# Mutations in a minibinder against a 4Fe-4S dicluster protein

The target was a 4Fe-4S dicluster domain-containing protein from the TACK group.

Target sequence: MAVNSKIRYAGPIKAIGVSEELCSGCGLCELSCSLQSEGVCNPALSRITVIRDFFAGRFVPKTCRQCREAKCASSCPVEGAIVIDASTGARVIVKEICTGCGACSKACPFNSDSSIVRKSGEKFVKCDMCSSRSDGPICVSICPTNALTVLEMVAE

Starting binder: DERRDRRYLRYIERFFENLEKLIDLAIEKNPNNKKATIVLRLIKIFLRFFKNFIERAFESPSGSGRGELIIAFHFFQFFLIFLLDDLGIFVQ

Folding the sequences together gives this model.
Amino acid sequence: MAVNSKIRYAGPIKAIGVSEELCSGCGLCELSCSLQSEGVCNPALSRITVIRDFFAGRFVPKTCRQCREAKCASSCPVEGAIVIDASTGARVIVKEICTGCGACSKACPFNSDSSIVRKSGEKFVKCDMCSSRSDGPICVSICPTNALTVLEMVAE
Amino acid sequence: DERRDRRYLRYIERFFENLEKLIDLAIEKNPNNKKATIVLRLIKIFLRFFKNFIERAFESPSGSGRGELIIAFHFFQFFLIFLLDDLGIFVQ
């Protein structure tokens, strides 16, 4: 069955669950994500970002919400540049096809700080649930407080 | 208080264990960079000694100095992220 990434996806979708209560602000998720996806430990290239409010003692991990109705996918003008990974339901930017136009980055309603759909070189990237990794999302595996989990939203 | 201190110790232990896993991944991702591999392995040895030092400090019967150690660990934790960013990126 062909799955059009530009329309509402009705199948099961996995996403990163976040607990602000448990997050320590340590940043291992940022380092591991950028290392896994970009080959370097660089929080600026991480697809998960910890928002740190030291005065409030509050730390909030922020990443792609893996929306059923993905504005990023519907905005993309390049056919095949954003696809659905069948094992996770995640919208995945295909770097080889992506032209770097930025439509997806502008379309995401949660991307005001450009931390969810972000530029990597001349292309755009976002969390893909580590779909190429057999052990699942590395940010979940590396979290020392279990503030990050894998949530599954069942099919409609 | 002893429950809280045990909780802190478990967190610190998990942090070091997972940091070692991150270092192992960095070595794996840069297999042809001998300098980085040597430096990262030396960092792992230091981290094991530091972890053991913290564990021994928490075993002290008096419990004195645990508050200062937790504060020092938090400074170390944030400094370490800066250091690994510097090393991981710049080893190619």
């Amino acid at each position: 069955m062909a799955v059009n990434s530009k329309i509402r996806y009705a199948g099961p979708i996995k996403a990163i669950g976040v607990s602000e209560e448990l997050c320590s602000g340590c940043g291992l998720c940022e380092l591991s994500c950028s290392l896994q996806s970009e080959g370097v430990c660089n929080p600026a290239l991480s697809r998960i970002t910890v928002i740190r409010d030291f005065f409030a003692g509050r730390f909030v991990p922020k990443t792609c919400r893996q929306c059923r109705e993905a504005k990023c996918a519907s905005s993309c003008p390049v056919e095949g540049a954003i696809v659905i990974d069948a094992s996770t339901g995640a919208r995945v930017i295909v770097k080889e096809i992506c032209t770097g136009c930025g439509a997806c980055s502008k379309a995401c309603p949660f991307n005001s700080d450009s931390s969810i759909v972000r530029k990597s070189g001349e292309k755009f990237v976002k969390c893909d649930m580590c779909s190429s990794r057999s052990d699942g999302p590395i940010c979940v595996s590396i979290c020392p407080t279990n503030a990050l989990t894998v949530l599954e939203m069942v099919a409609e | 208080d002893e429950r809280r201190d045990r909780r802190y110790l478990r967190y610190i232990e998990r942090f070091f264990e997972n940091l070692e896993k991150l270092i192992d991944l960095a070595i794996e991702k840069n297999p042809n960079n001998k300098k980085a591999t040597i430096v990262l392995r030396l960092i792992k040895i230091f981290l094991r000694f530091f972890k053991n030092f913290i564990e021994r400090a928490f075993e002290s019967p008096s419990g004195s100095g645990r508050g200062e150690l937790i504060i020092a660990f938090h400074f170390f934790q944030f400094f370490l992220i800066f250091l690994l960013d510097d090393l991981g990126i710049f080893v190619q």

All structures and effects described here were computed by comparing predicted complexes, and none was measured.

## I81L

Against the starting design, the first template, I81L likely tied on binding. Ile81, in the binder's third helix, only grazed the target's Cys26, Gly27 and Leu31, whereas leucine settled against Gly27 and Leu31. Either aliphatic isomer apparently suited this patch, and the template kept isoleucine.

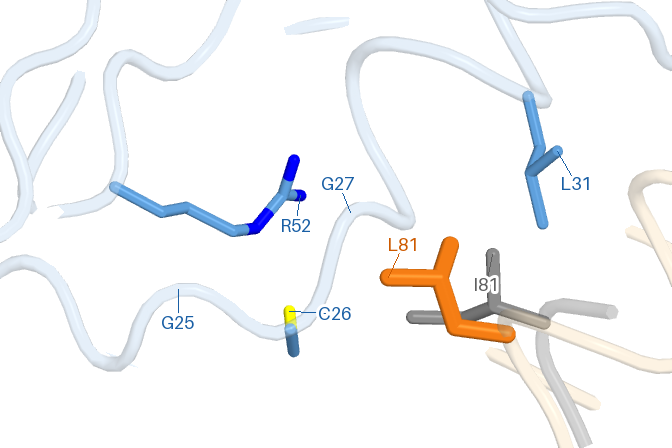
I81L near target Cys26, Gly27 and Leu31, with the old side chain in gray, the new one in orange and target residues in blue. Only one of the repeated predictions is pictured each time, with dashes for its possible hydrogen bonds; some don't hold up in repeat predictions, and the text doesn't count them.

## L22K and Q92Y

With L22K and Q92Y, the candidate ranked far below the template in predicted binding. Leu22, in the first helix, had rested on target Leu31 and Ser32, while the terminal Gln92 only brushed target Val40. The candidate could not be placed reliably on the target. Burying a charge beside Leu31 seemed the likelier cause, although the mutations were not separated. Both were discarded.

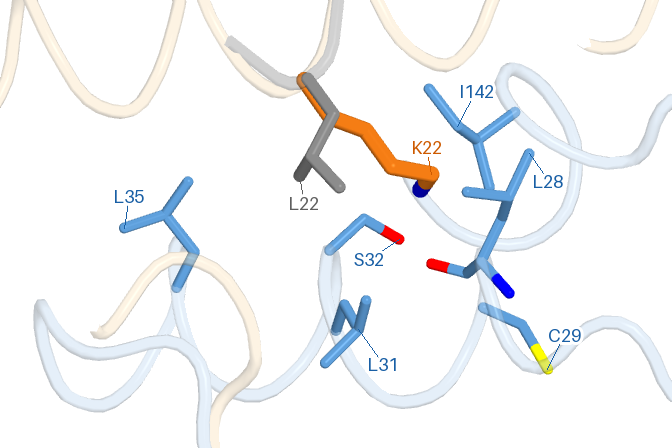
L22K near target Leu31, Ser32 and Leu35, with the candidate laid onto the template's pose.

## H74Y

Following H74Y, predicted affinity rose above that of the template. Neither histidine nor tyrosine at this third-helix position kept a lasting contact with the target. Elsewhere, binder Leu22 reached target Cys41 and binder Phe90 reached target Val40. The benefit may have been indirect, but the contacts did not show how it arose. This candidate became the template.

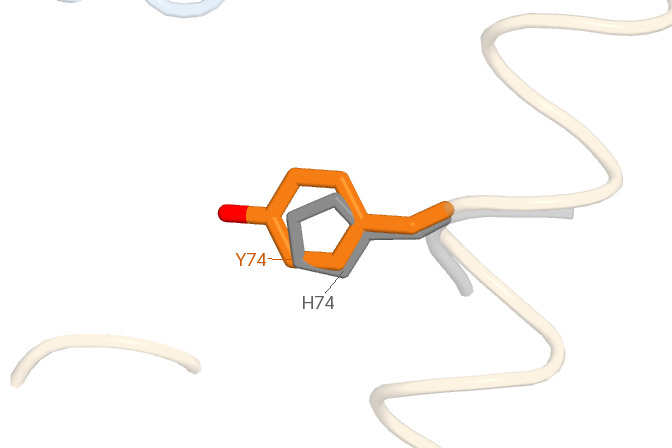
H74Y, with no target residue close enough to be drawn.

## L25M and F58Y

With L25M and F58Y in place, the binder was expected to bind less well than the template. In the first helix, Met25 kept leucine's contact with target Leu35 and extended to Gln36 and Ile138. Position 58, in the second helix, stayed off the target. Binder Val91 gained target Val40, but binder Leu22 and Lys29 lost Cys41 and Gln36, respectively. Methionine's longer reach may have come at its neighbors' expense, though F58Y could also have contributed. Neither was kept.

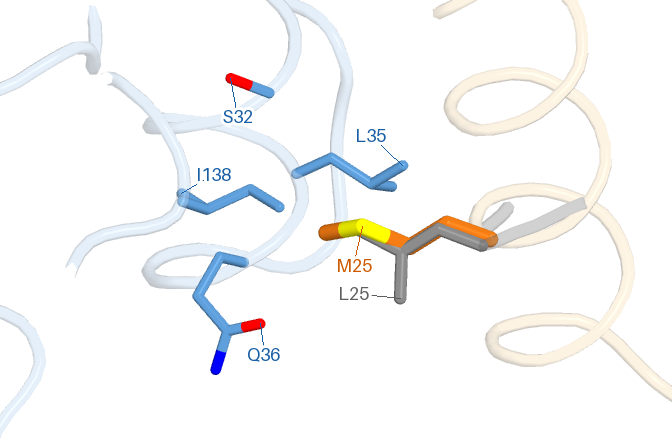
L25M beside target Leu35, Gln36 and Ile138.

## R14N and F78M

Grafting R14N and F78M onto the template loosened its predicted grip. In the first helix, Asn14 preserved arginine's contact and backbone hydrogen bond with target Pro144. In the third, Phe78 had lain against target Gly25, Phe54 and Phe59, but methionine retained only Phe54. Binder Leu19, Leu22 and Ile81 also lost contacts. Removing a flat ring from an aromatic patch was a plausible, though unisolated, explanation. The template stood.

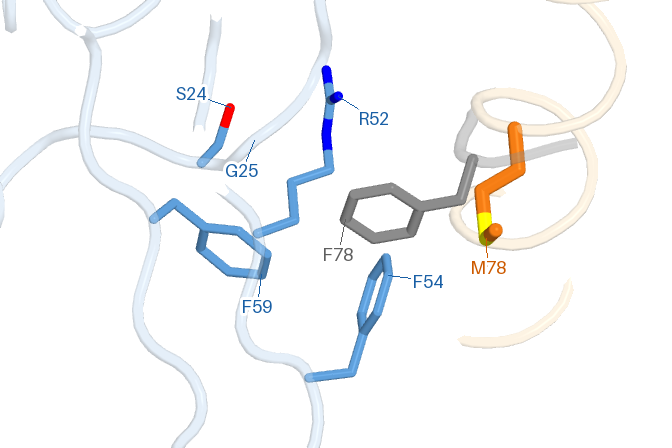
F78M near target Gly25, Phe54 and Phe59.

## F15L and F78W

The change to F15L and F78W made the modelled hold far looser than the template's. Leu15, in the first helix, still met target Cys26 and Leu28, as phenylalanine had. Trp78, however, left the target's Gly25, Phe54 and Phe59 for Cys26. Binder Leu22 gained target Ile142, while binder Gln77, Ile81 and Leu84 lost Cys26, Gly27 and Leu31, respectively. A smaller residue at 15, a bulkier one at 78, or both may have unseated the third helix. The pair was dropped.

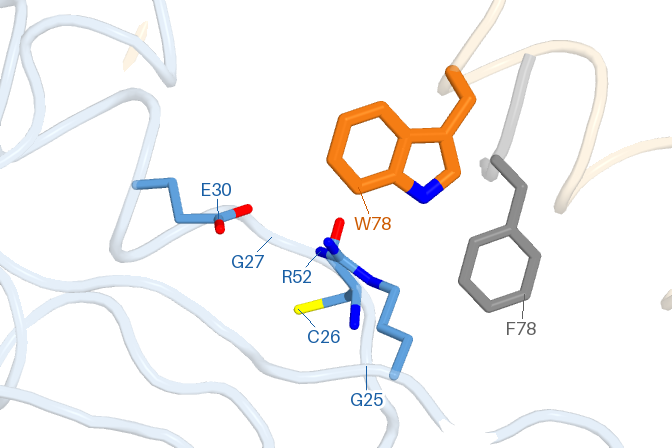
F78W near target Gly25, Cys26 and Arg52, with the old binder laid onto the new pose.

## K21L

Against the template, K21L was a likely tie in predicted binding. Both side chains at this first-helix position merely skimmed target Ile142, so the added hydrophobicity probably had little to bury itself against. Binder Leu22 lost target Cys41 at no evident cost. Lysine was retained.

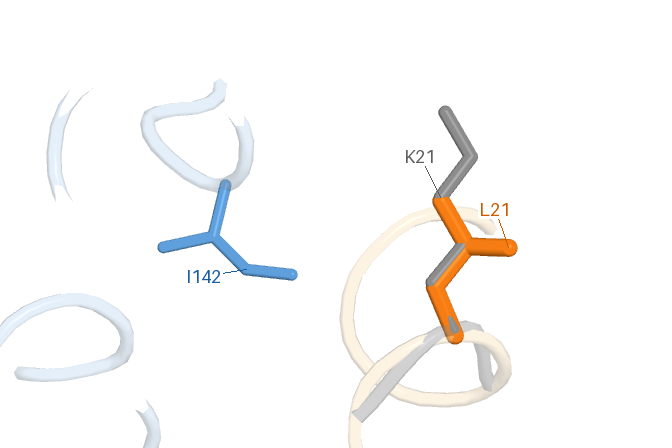
K21L beside target Ile142.

## L84Y and I89L

With L84Y and I89L, both in the third helix, the candidate ranked alongside the template in computed binding. Tyr84 took over leucine's contact with target Leu31, and Leu89 gave up isoleucine's faint touch on target Cys41. Binder Ile81 shifted from the target's Gly27 and Leu31 to Cys26. The ring was apparently accommodated without finding a new partner, and the template was unchanged.

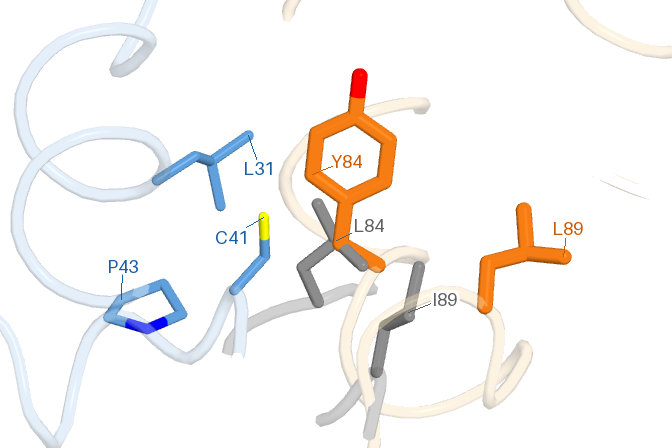
L84Y and I89L near target Leu31, Cys41 and Pro43.

## F15L and I89V

Predicted affinity following F15L and I89V fell far below the template's. Leu15 again touched target Cys26 and Leu28, while Val89 had no persistent partner. Binder Leu22 traded target Cys41 for Ile142, and binder Gln77 and Ile81 again lost Cys26 and Gly27, respectively.

F15L was never tested alone, but both candidates carrying it suffered large losses with similar rearrangements. This suggested that leucine could reach the same partners as an aromatic ring without filling the same space. Neither mutation was carried forward.

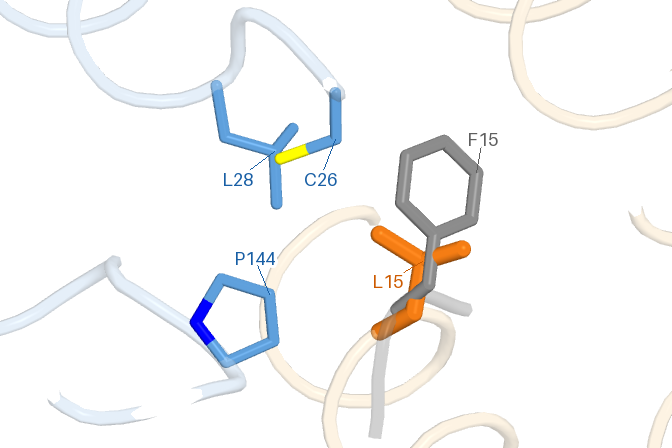
F15L near target Cys26, Leu28 and Pro144.

## F15Y and G88F

With F15Y and G88F in place, the binder was predicted to bind better than the template. Tyr15 kept an aromatic ring against target Cys26 and Leu28. Near the end of the third helix, Gly88 had scarcely reached target Cys41, whereas phenylalanine covered both Val40 and Cys41. Binder Leu84 moved from target Leu31 to Cys41, while binder Leu22 lost Cys41 and Phe90 lost Val40.

The new ring at 88 offered an attractive explanation, since it supplied nonpolar surface where glycine had no side chain, but its share could not be separated from that of Tyr15. Both mutations entered the template.

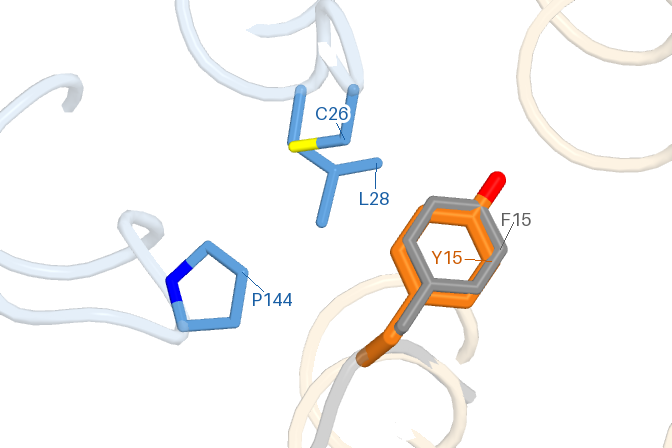
F15Y near target Cys26, Leu28 and Pro144.

## N18Q

Grafting N18Q onto the template left its predicted grip essentially unchanged. Asn18, in the first helix, lay against target Ile142 and hydrogen-bonded to its backbone. Glutamine kept these interactions, added a bond to the Ser141 backbone and touched Pro144. The cost of ordering a longer side chain may have offset the additions. Asparagine stayed.

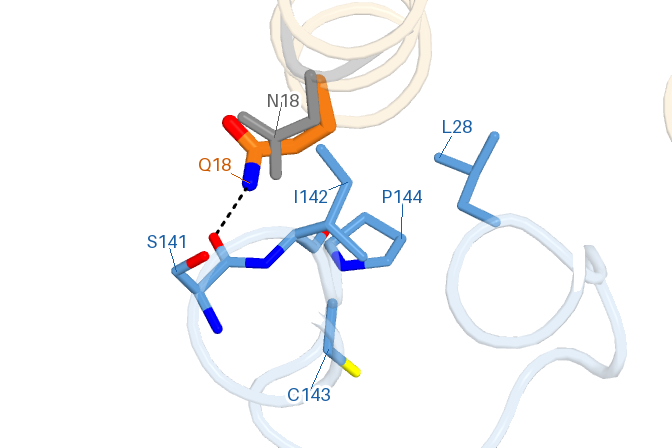
N18Q near target Ser141, Ile142 and Pro144.

## N18Q and D85R

Combining N18Q with D85R gave a modelled hold neither tighter nor looser than the template's. Gln18 repeated its extended contacts. In the third helix, Arg85 kept aspartate's contact with target Pro43 and added Asn42. Binder Tyr74 gained target Phe54 and Ile81 gained Pro43, but binder Phe78 lost Phe59. These exchanges seemed to balance, and the pair was not adopted.

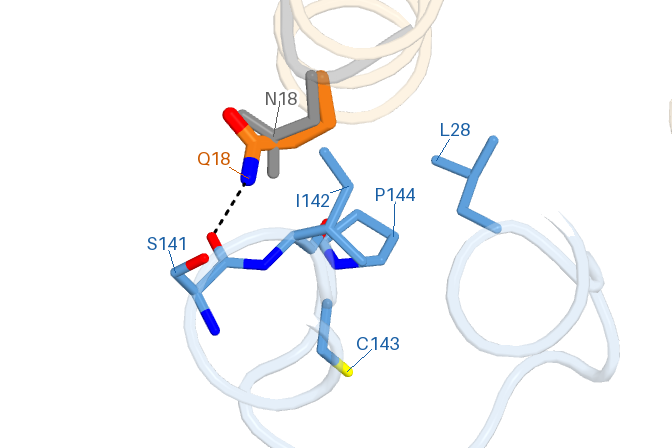
N18Q beside target Ser141, Ile142, Cys143 and Pro144.

## D85R

Against the template, D85R alone also likely tied on binding. Arg85 again lay against target Asn42 and Pro43, with the same shifts at binder Tyr74, Phe78 and Ile81. Binder Asn30 lost its hydrogen bond to the backbone of target Gly39. Tolerance of a charge reversal suggested that charge mattered little beside these neutral residues. Aspartate remained.

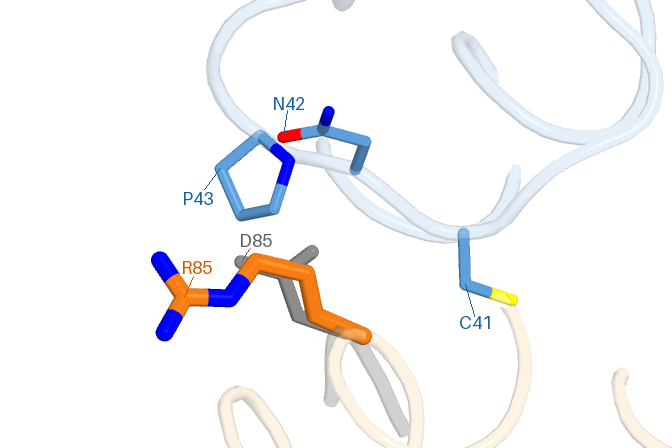
D85R near target Cys41, Asn42 and Pro43.

## A26S

With A26S, the candidate ranked below the template in predicted binding. Like alanine, serine at this first-helix position touched target Leu35. Binder Lys29 lost target Gln36 and Ile81 lost Gly27 and Leu31, although binder Leu84 and Gln92 picked up Leu31 and Val40, respectively. A hydroxyl was probably a poor match for leucine's nonpolar surface, and serine also favors helices less than alanine does. The mutation was set aside.

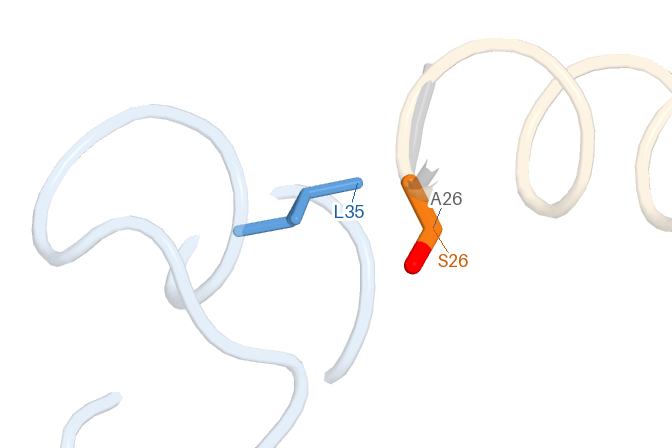
A26S beside target Leu35.

## A26K

Following A26K, computed affinity decreased relative to the template. Lysine left alanine's partner, target Leu35, for Cys41. Binder Asp86 gained a contact with target Val40 and a backbone hydrogen bond with Cys41, and binder Leu84 moved from Cys41 to Leu31. Meanwhile, binder Lys29 lost target Gln36 and Asn30 lost its bond to Gly39. As with serine, a polar group appeared ill-suited to this site. Alanine was kept.

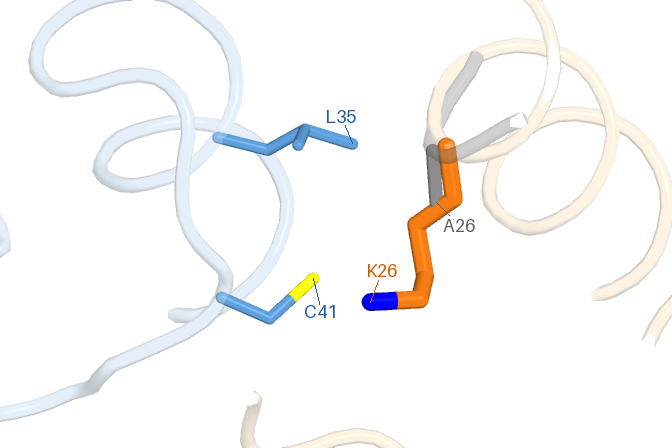
A26K near target Leu35 and Cys41.

## A26F

With A26F in place, the binder was expected to bind about as well as the template. Phenylalanine kept target Leu35 and also reached Cys41. Binder Leu84 shifted from target Cys41 to Leu31, Ile81 left Gly27 and Leu31 for Arg52, and Gln92 gained Val40. Since a large ring was tolerated where serine and lysine were not, polarity seemed to matter more than size. The template was retained.

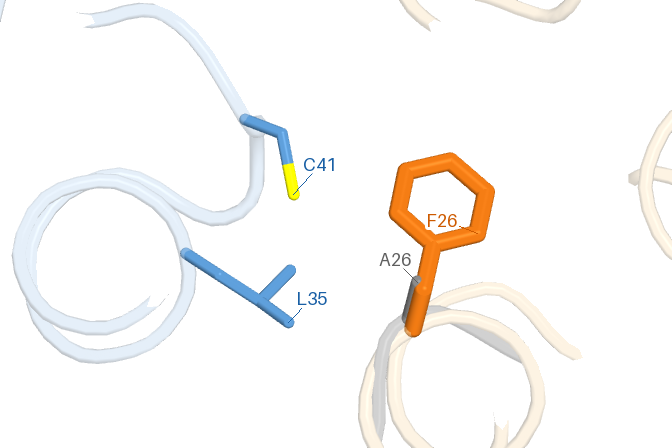
A26F near target Leu35 and Cys41.

## What the predictions favored

The best design overall carried F15Y, H74Y and G88F. Its predicted binding was far better than that of the starting design, and its interface was modelled with confidence.

Final binder: DERRDRRYLRYIERYFENLEKLIDLAIEKNPNNKKATIVLRLIKIFLRFFKNFIERAFESPSGSGRGELIIAFYFFQFFLIFLLDDLFIFVQ

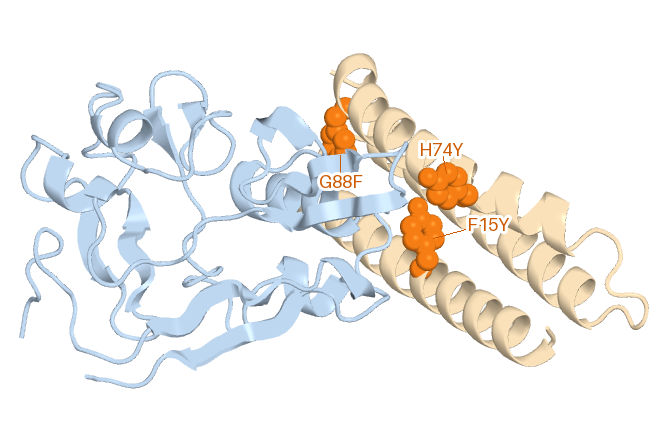
The final complex, with the target in pale blue, the binder in pale orange and side chains that differ from the start as orange spheres.

The predictions favored a largely nonpolar face built from the binder's first and third helices. Aromatic rings featured in the best design at 15, against target Cys26 and Leu28; at 78, against Gly25, Phe54 and Phe59; and at 88, against Val40 and Cys41. The evidence for each came from paired mutations. Tyrosine was preferred to histidine at 74, despite making no direct contact in that design.

Binder Leu19, Leu22, Leu25, Ala26 and Ile81 covered the target helix bearing Leu28, Leu31 and Leu35, while Leu84 met Cys41. Position 26 appeared to need a nonpolar side chain, small or large. Hydrogen bonds completed the interface, from binder Tyr11 to target Ser24, and from binder Arg14, Asn18 and Asn30 to the target backbone at Pro144, Ile142 and Gly39, respectively.

The predictions argued against serine or lysine at 26 and, less directly, against leucine at 15, lysine at 22, and methionine at 25 or 78, as well as tryptophan at 78. Substitutions at 18, 21, 81 and 85 were tolerated, but extra contacts alone did not ensure tighter predicted binding.